# Side-chain substitutions in a nanobody designed against an Acidobacteriota toxin

The starting design was a nanobody (VHH) of 119 residues, modelled against a toxin from Acidobacteriota, or possibly one domain of it.

Target sequence: MAKYIITAQAEKDIDEILIYIATDNLDAALVFNNRLTDLFEMLADNTQAGRERPELKEELRSFPEDNYLIFYRLWGGKVAIVRVLYAARDLDELFA

Starting nanobody: EVQLVESGGGVVQPGGSLRLSCAASGSIYRINLMAWYRQAPGKQRELVALILSAGGTSSADSVKGRFTISRVNAKDTVYLQMNSLRPEDTALYYCYMNVIYSSGSAQYWGQGTLVTVSS

Co-folded model of the target and the binder:
């Protein structure tokens, strides 16, 4: 059983970021993907590492990586990656 | 343990086509990224194309319009359709996959399949 789950929306978020990077540099896209994978494993092992975000949604946490924020919550004792978003975005509407 | 098995390489004339395939075996939860690399004699290995779990793709400028990457998730298999082949496409082609397990992730490489484009 996987230690974490990636939601369908988070998979789309990640694909969009990786294609954006890959348009400029394919190798950089692979490096970023590996960093994300390592980070998700770390969050699954350290569920309290991210900043609580109750102003956005109950039980939501975020953790920074580069210019992006990883949003996750606990679901059935496992980490669920719910969004991966550019850090400068207005977030209020996305979690309302 | 995961093993990647490539096939489809061979000798072909300029302008010809080949289809490479690479299948993963073993106990796999998810493959979030699949890619093809190539290495010509005396050159550094280069990324040719990649495909992501939601289906997004990207490819190197040198192969755009000629090579198409695809995947069949039910078979844990990635393909590279190579059209309009040129002598400079001659290389050893390697499959790469980033595989997610319940306890972490790992990166795997195939042994390579040789593509030779010559008259």
């Amino acid at each position: 059983m996987a230690k974490y789950i990636i939601t369908a929306q988070a998979e789309k978020d990640i694909d969009e970021i990786l294609i954006y990077i890959a348009t400029d540099n394919l190798d950089a896209a692979l490096v970023f993907n590996n960093r994300l994978t390592d980070l998700f494993e770390m969050l699954a092992d350290n569920t309290q590492a991210g900043r609580e975000r109750p102003e956005l949604k109950e039980e939501l946490r975020s953790f920074p990586e580069d210019n992006y924020l990883i949003f996750y919550r606990l679901w059935g004792g496992k980490v669920a990656i719910v969004r991966v978003l550019y850090a400068a975005r207005d977030l209020d509407e996305l979690f309302a | 343990e995961v093993q990647l098995v490539e096939s489809g390489g061979g000798v072909v004339q300029p302008g010809g086509s080949l289809r490479l395939s690479c299948a993963a075996s073993g106990s796999i939860y998810r493959i979030n990224l699949m890619a093809w690399y190539r290495q010509a004699p005396g050159k550094q290995r280069e990324l040719v194309a990649l495909i992501l779990s939601a289906g997004g793709t990207s490819s190197a400028d040198s192969v755009k319009g000629r090579f198409t990457i695809s995947r069949v998730n039910a078979k844990d298999t990635v393909y590279l359709q190579m059209n309009s082949l040129r002598p400079e496409d001659t290389a050893l082609y390697y499959c790469y996959m980033n595989v997610i397990y319940s306890s972490g992730s790992a990166q795997y490489w195939g042994q390579g399949t040789l593509v030779t484009v010559s008259s």

Residues are numbered sequentially along each chain, not by an antibody convention. All structures and binding outcomes here were computed, and none came from an assay.

The nanobody lay across the toxin's helices and N-terminal segment. In CDR1, Arg30 formed a salt bridge with toxin Glu11. In CDR2, Leu52 rested on toxin Asp15, Leu18 and Ile19, while the loop's backbone hydrogen-bonded to that aspartate. The nanobody's Leu33, Tyr37, Leu47 and Leu50 gathered around toxin Leu30, and CDR3 reached toxin Met1, Ala2, Lys3, Thr37 and Glu41. Each variant was made from the reference, the best design up to that point, and compared with it.

1. The first variant had phenylalanine in place of Leu33, which lay against toxin Leu30 and Asn33, and arginine in place of Ser103, which grazed toxin Lys3. The pair was predicted to make the nanobody bind worse. No reliable pose emerged. A ring may have crowded the helix, or arginine may have repelled the lysine, but the effects could not be separated.

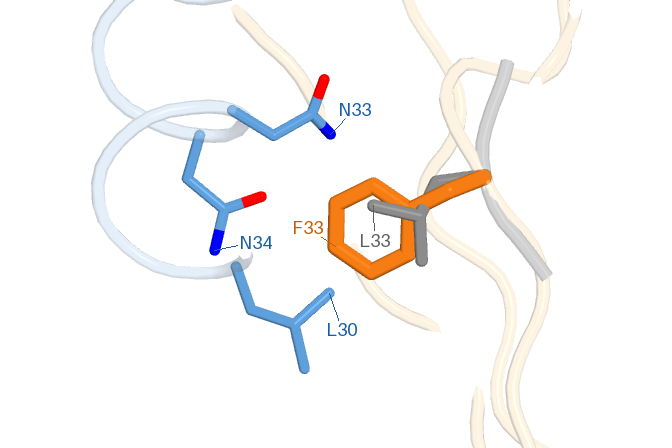
Phenylalanine in place of Leu33, overlaid on the reference pose near toxin Leu30, Asn33 and Asn34, with the old side chain gray, the new one orange and the target blue. These views use one predicted model apiece and draw its polar contacts as dashes; the text goes by what most predictions agree on, which may be fewer bonds.

2. Proline was put in place of Ser53, a CDR2 residue in slight contact with toxin Glu11 and Asp15. This was a predicted loss for binding, and the complex could not be modelled with confidence. Proline restricts the backbone and lacks an amide hydrogen, so it may have disturbed the loop's approach to the aspartate.

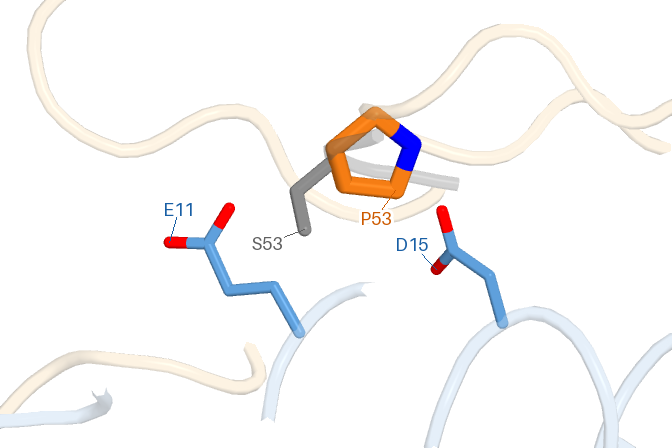
Proline in place of Ser53, with toxin Glu11 and Asp15.

3. Lysine went in place of Ile100, which brushed toxin Tyr4 from CDR3. Computed binding came out weaker than for the reference. With no dependable pose to inspect, one could only infer that a charged side chain suited this site less well than a hydrophobic one.

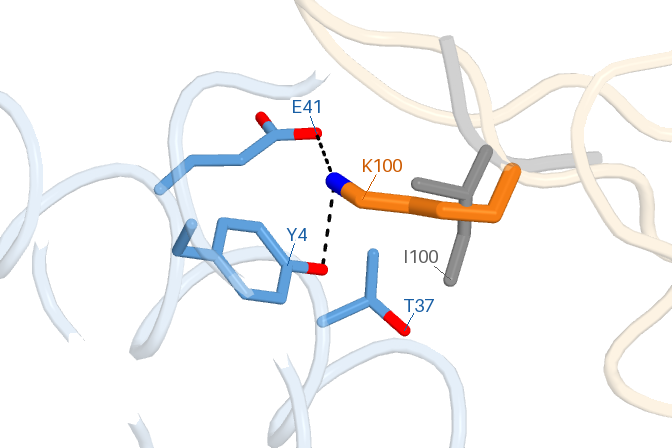
Lysine in place of Ile100, with toxin Tyr4, Thr37 and Glu41.

4. This variant carried aspartate in place of Ser59, at the edge of toxin Leu26, and isoleucine in place of Ser105, which hydrogen-bonded to toxin Glu41 through both side chain and backbone. It was predicted to bind worse, and its placement was uncertain. Either a charge beside the leucine or the loss of the hydroxyl at 105 could have been responsible.

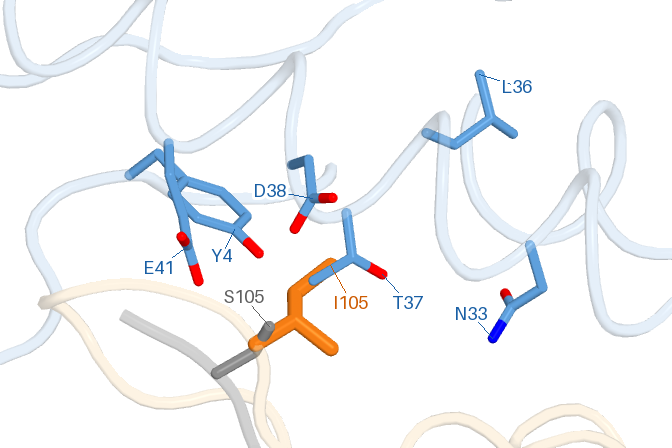
Isoleucine in place of Ser105, overlaid on the reference pose near toxin Tyr4, Thr37 and Glu41.

5. Alanine in place of Ser58, which lightly touched toxin Ile19, Ala22, Thr23 and Leu26, was combined with threonine in place of Ser105, the partner of toxin Glu41. The result was a large predicted gain, and this variant became the reference. Thr105 hydrogen-bonded to toxin Tyr4 and rested on toxin Thr37, while Ala58 stayed in loose contact with the hydrophobic patch. Elsewhere, the nanobody's Tyr96 reached toxin Leu30 and a few contacts lapsed. Threonine's pairing of hydroxyl and methyl plausibly suited its site, although alanine's nonpolar side chain may also have helped.

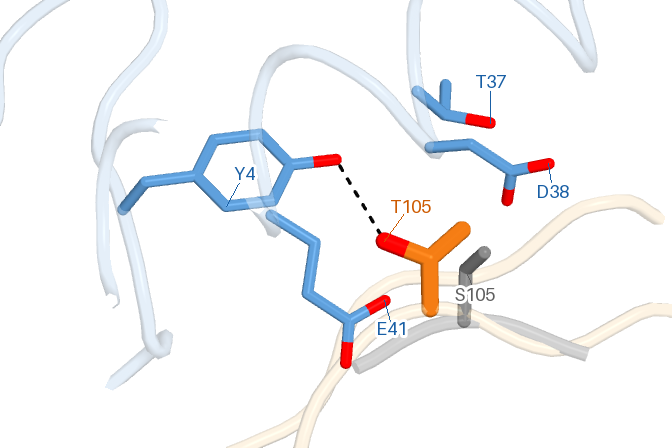
Threonine in place of Ser105, with toxin Tyr4, Thr37 and Glu41.

6. Alanine was tried in place of Ser53, which now lay against toxin Glu11. Predicted binding came out stronger, and the substitution was carried forward. Ala53 kept that contact, while the nanobody's Ala54 gained toxin Lys12 and its Ile100 gained toxin Ile6. The hydroxyl was evidently dispensable, and a small residue free of proline's constraints may have let the loop settle closer.

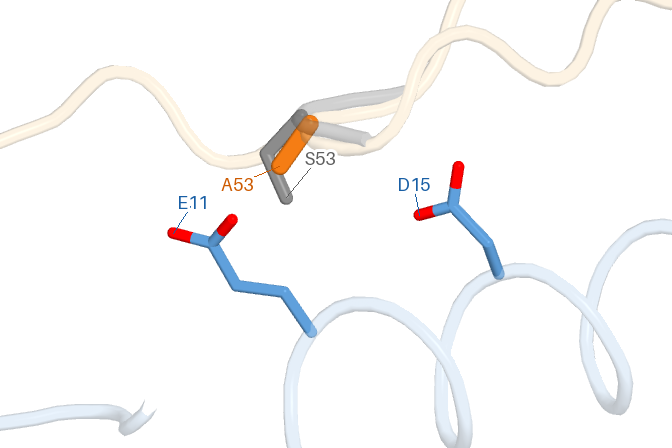
Alanine in place of Ser53, with toxin Glu11 and Asp15.

7. Phenylalanine went in place of Ala54, which sat on toxin Lys12 and Asp15, and glutamine in place of Asn98, which hydrogen-bonded to toxin Asn34. Together they made the nanobody bind far worse in the prediction. The ring added contacts with toxin Ala8 and Glu11, and Gln98 bonded to toxin Asn33 as well as Asn34. However, the nanobody's Tyr96 lost toxin Leu30 and Asn34, and its Ile100 lost toxin Ile6. The larger side chains may have won local contacts at the expense of the overall fit.

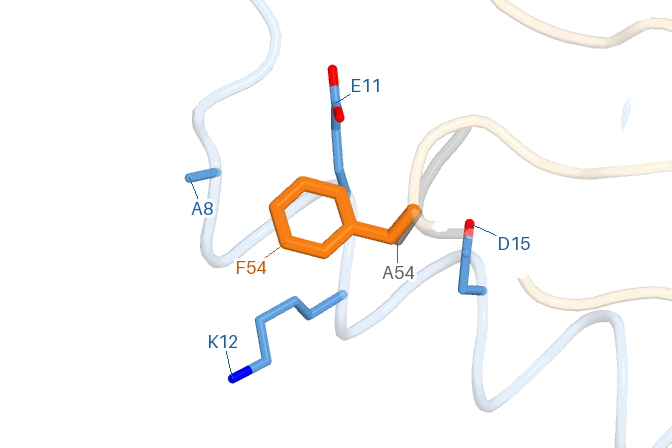
Phenylalanine in place of Ala54, with toxin Ala8, Glu11, Lys12 and Asp15.

8. The next variant had glutamine in place of Leu33, then against toxin Asn33, and valine in place of Leu52, which covered toxin Asp15, Leu18 and Ile19. This was a large computed loss for binding. Gln33 hydrogen-bonded to toxin Asp15 and touched toxin Leu18, which the shorter Val52 no longer reached. The nanobody's Tyr37 also left toxin Leu30. The new hydrogen bond probably could not repay the poorer hydrophobic cover.

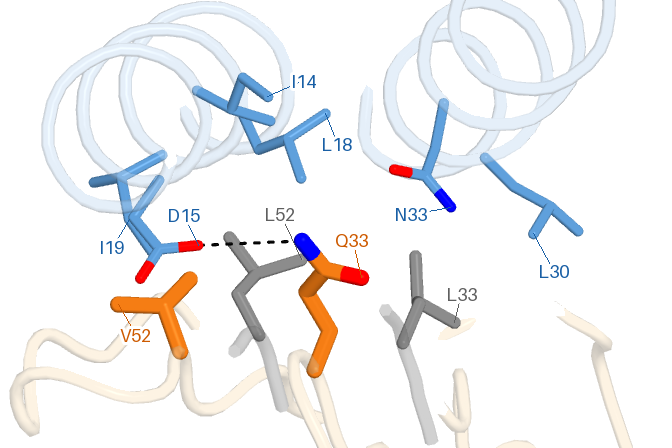
Valine in place of Leu52 and glutamine in place of Leu33, with toxin Asp15, Leu18, Ile19 and Asn33.

9. Lysine was put in place of Ala54, which lay on toxin Lys12 and Asp15 and bonded to the latter through its backbone. Modelled binding came out far weaker. Lys54 made a salt bridge with toxin Glu11, but the backbone bonds from Gly55 and Gly56 to toxin Asp15 disappeared, as did that from Tyr101 to toxin Lys3. As with phenylalanine, a large residue here seemed to unsettle the interface beyond its own site.

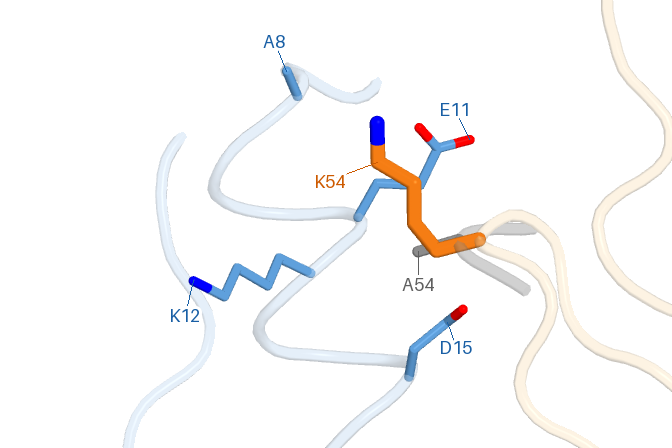
Lysine in place of Ala54, with toxin Glu11, Lys12 and Asp15.

10. Glutamate in place of Arg30, which touched toxin Ile6 and formed the salt bridge with toxin Glu11, came with leucine in place of Tyr101, whose backbone paired with that of toxin Lys3. The two were predicted to make the nanobody bind better, and both entered the reference. Leu101 kept the backbone bond, Tyr29 gained packing and a hydrogen bond at toxin Met1, and Asn98 settled against toxin Thr37. Yet Glu30 lay close to the like-charged toxin Glu11. The contacts did not readily explain the gain, and neither substitution could be credited alone.

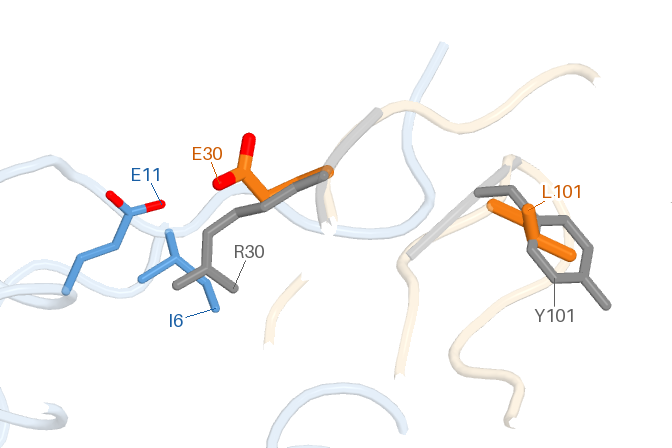
Glutamate in place of Arg30 and leucine in place of Tyr101, with toxin Ile6 and Glu11.

11. Glycine went in place of Leu33, which lay on toxin Leu30 and Asn33, and valine in place of Thr105, which hydrogen-bonded to toxin Tyr4, Thr37 and Glu41. The pair was a large predicted loss and gave no credible pose. Glycine removed a hydrophobic side chain, and valine kept threonine's shape without its hydroxyl. Either could have been costly.

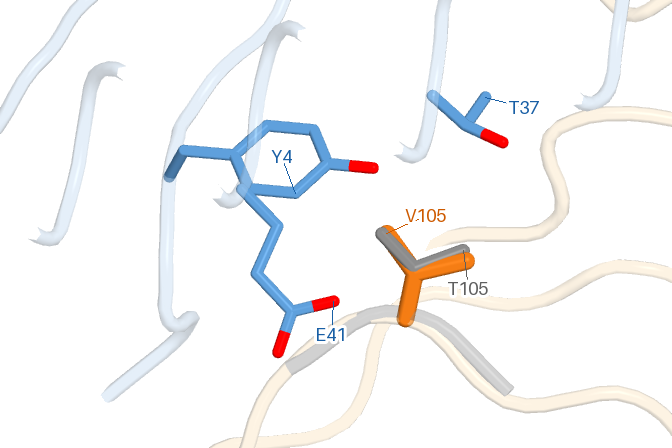
Valine in place of Thr105, overlaid on the reference pose near toxin Tyr4, Thr37 and Glu41.

12. This variant had alanine in place of Gly56, whose backbone bonded to toxin Asp15, and serine in place of Thr105, which sat among toxin Tyr4, Thr37 and Glu41. Computed binding came out weaker. Ala56 kept its bond and added packing on toxin Asp15 and Ile19. Ser105 kept the bonds to toxin Tyr4 and Glu41 but lost its hold on toxin Thr37. This suggested a role for threonine's methyl group, although a cost from replacing the flexible glycine could not be excluded.

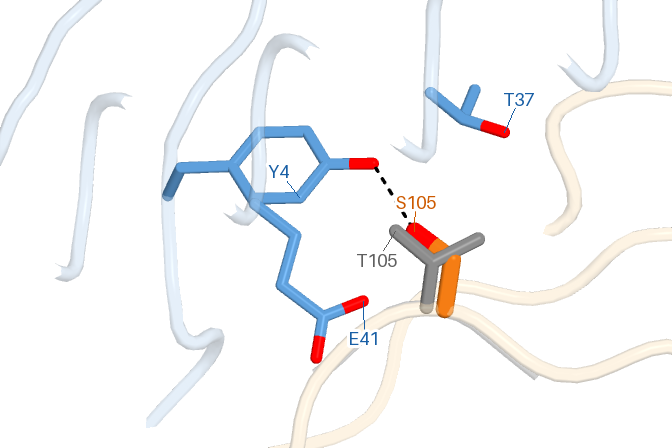
Serine in place of Thr105, with toxin Tyr4, Thr37 and Glu41.

13. Glutamate was tried in place of Tyr29, which lay on toxin Met1 and Ala2 and hydrogen-bonded to the methionine's backbone. It made no clear difference to predicted binding, and the reference stood. Glu29 reproduced those contacts, while a few others were exchanged elsewhere. An aromatic ring did not appear necessary beside the toxin's N-terminus.

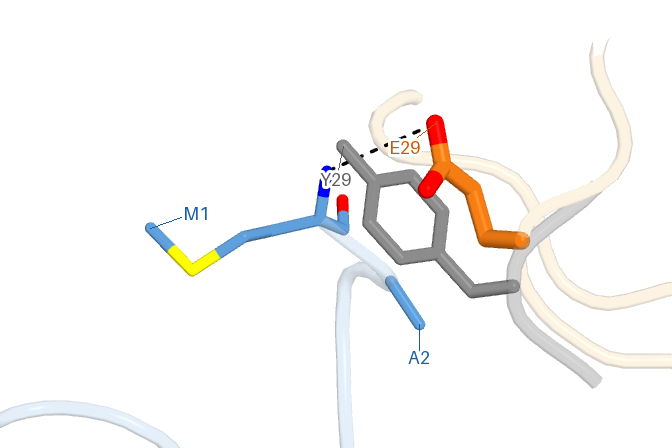
Glutamate in place of Tyr29, with toxin Met1 and Ala2.

14. Isoleucine went in place of both Leu33, on toxin Leu30 and Asn33, and Ala53, on toxin Glu11. This was a computed loss for binding. Ile53 kept its contact and added a backbone bond to toxin Asp15, but Ile33 and the nanobody's Tyr37 both lost toxin Leu30. Leucine's shape may have mattered as much as its hydrophobicity, though added bulk at 53 could also have shifted the pose.

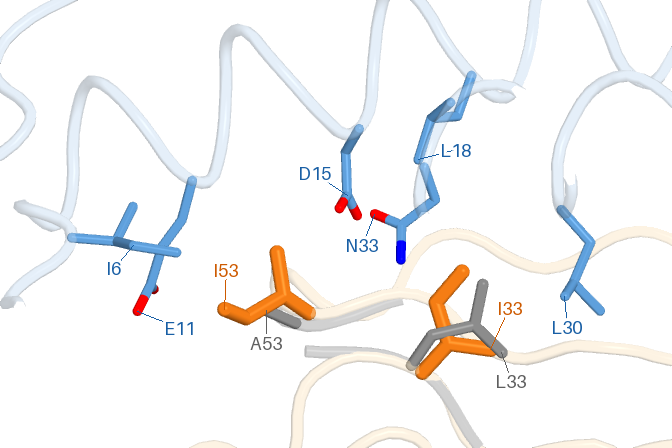
Isoleucine in place of Ala53 and Leu33, with toxin Glu11, Asp15, Leu30 and Asn33.

15. Leucine in place of Tyr29, the neighbor of toxin Met1 and Ala2, accompanied tyrosine in place of Gly56, a backbone partner of toxin Asp15. Predicted binding came out far weaker, with no trustworthy pose. Since even alanine at 56 had touched the helix, a ring there may have been too large. Leucine's inability to make a side-chain hydrogen bond at 29 may have contributed.

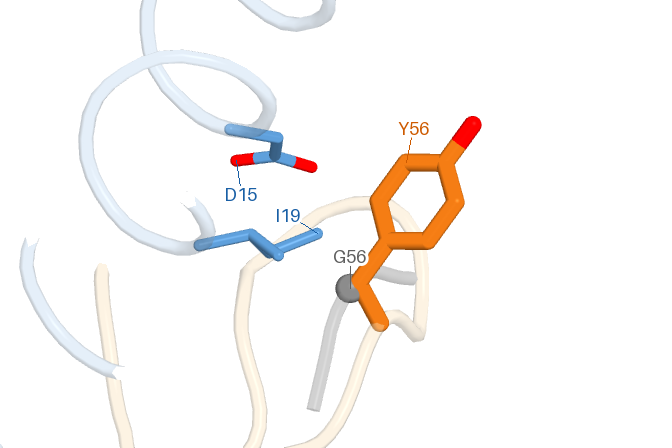
Tyrosine in place of Gly56, with toxin Asp15 and Ile19.

16. Proline went in place of Gly55, whose backbone bonded to toxin Asp15, and glycine in place of Ala58, which skimmed toxin Ile19, Ala22 and Leu26. The variant was predicted to bind far worse and could not be placed confidently. Proline cannot donate a backbone hydrogen bond to the aspartate, which offered one explanation. Glycine at 58 might also have loosened the loop.

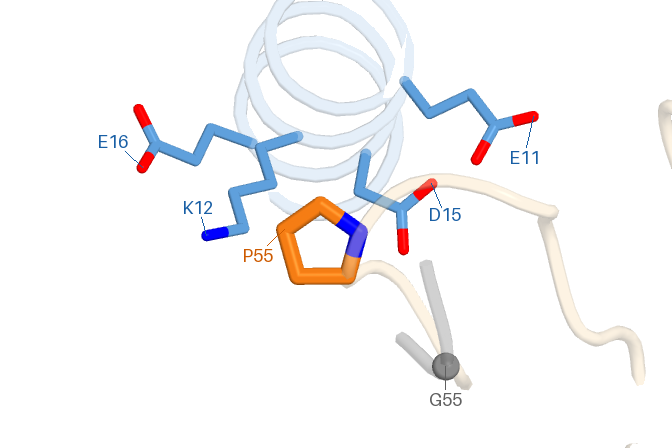
Proline in place of Gly55, overlaid on the reference pose near toxin Lys12 and Asp15.

17. Valine in place of Ile100, which rested on toxin Tyr4 and Ile6, was paired with proline in place of Gly104, marginally in contact with toxin Lys3 and Glu41. The combination was a large modelled loss. Val100 shifted onto toxin Thr37 and bonded through its backbone to toxin Tyr4, while Pro104 only grazed toxin Glu41. The nanobody's Tyr29 lost toxin Met1. The rearrangement suggested that proline had reshaped CDR3.

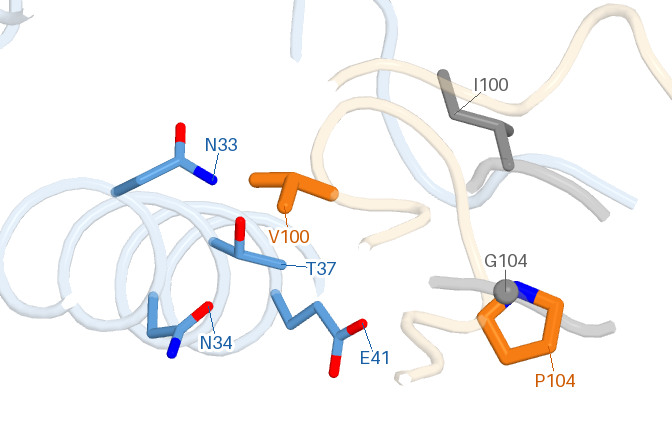
Valine in place of Ile100 and proline in place of Gly104, with the earlier nanobody overlaid on the new pose near toxin Thr37 and Glu41.

18. Alanine was put in place of Gly55, a backbone partner of toxin Asp15. Predicted binding came out about equal to that of the reference, which was retained. Ala55 preserved the hydrogen bond and added no contact, consistent with a position that acted through its main chain.

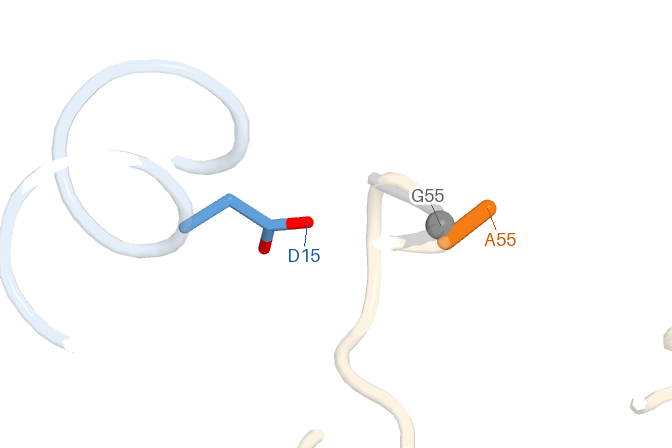
Alanine in place of Gly55, with toxin Asp15.

19. Tyrosine in place of Gly55, the backbone partner of toxin Asp15, was combined with valine in place of Ile100, which lay on toxin Tyr4 and Ile6. The nanobody was predicted to bind about as well as before, and neither substitution was kept. Tyr55 maintained the backbone bond, and Val100 held toxin Tyr4 but lost toxin Ile6. This apparent tolerance of valine pointed to Pro104 as the likelier source of the loss in variant 17.

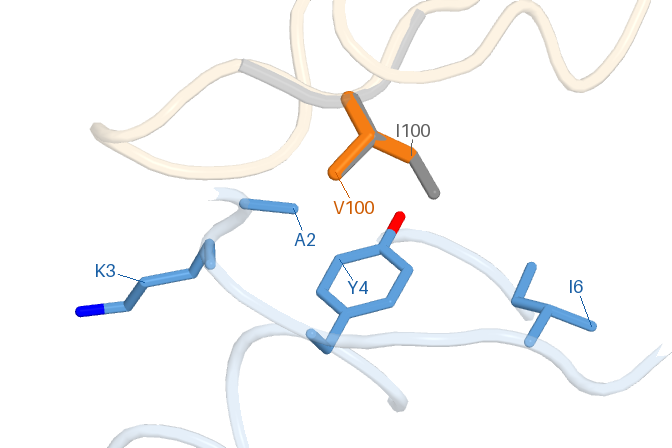
Valine in place of Ile100, with toxin Tyr4 and Ile6.

The best design overall was variant 10, carrying Glu30, Ala53, Ala58, Leu101 and Thr105. It was predicted to bind far better than the starting design, and its interface was modelled with confidence.

Final nanobody: EVQLVESGGGVVQPGGSLRLSCAASGSIYEINLMAWYRQAPGKQRELVALILAAGGTASADSVKGRFTISRVNAKDTVYLQMNSLRPEDTALYYCYMNVILSSGTAQYWGQGTLVTVSS

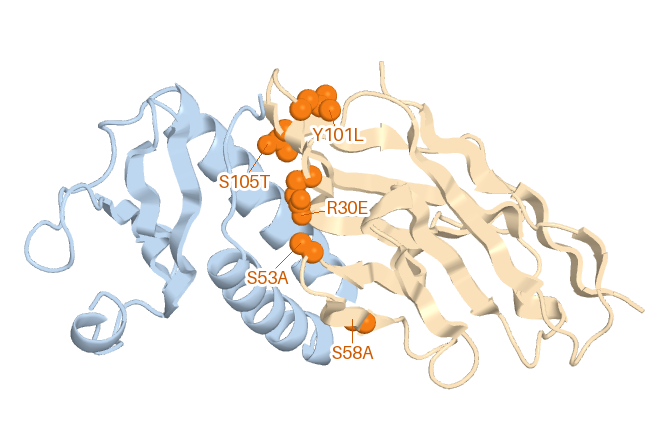
The final complex, with the toxin pale blue, the nanobody pale orange and the side chains that differ from the start as orange spheres.

Against this toxin, the predictions favored a compact CDR2 offering backbone hydrogen bonds from positions 54 to 56 to toxin Asp15. Alanine suited 53 and 54, and glycine remained the preferred residue at 56, whereas 55 accepted alanine or tyrosine. They also favored hydrophobic cover of the helices, with Leu52 over toxin Leu18 and Ile19, and the nanobody's Leu33, Tyr37, Leu47, Leu50 and Tyr96 across toxin Leu26 and Leu30. Every variant that replaced Leu33 was predicted to bind worse, though each carried a second substitution.

In CDR3, the favored arrangement had Asn98 bonded to toxin Asn34 and Thr37, a branched hydrophobic residue at 100 against toxin Tyr4, and the backbone of 101 paired with toxin Lys3. Threonine at 105 offered both hydrogen bonding and packing, although its effect was never isolated. The predictions weighed against bulk at 54, lysine at 100 and proline at 53, and probably against proline at 55 and 104 as well. A salt bridge to toxin Glu11 was neither necessary nor sufficient for better predicted binding, which seemed to depend more on preserving the fit of the loops.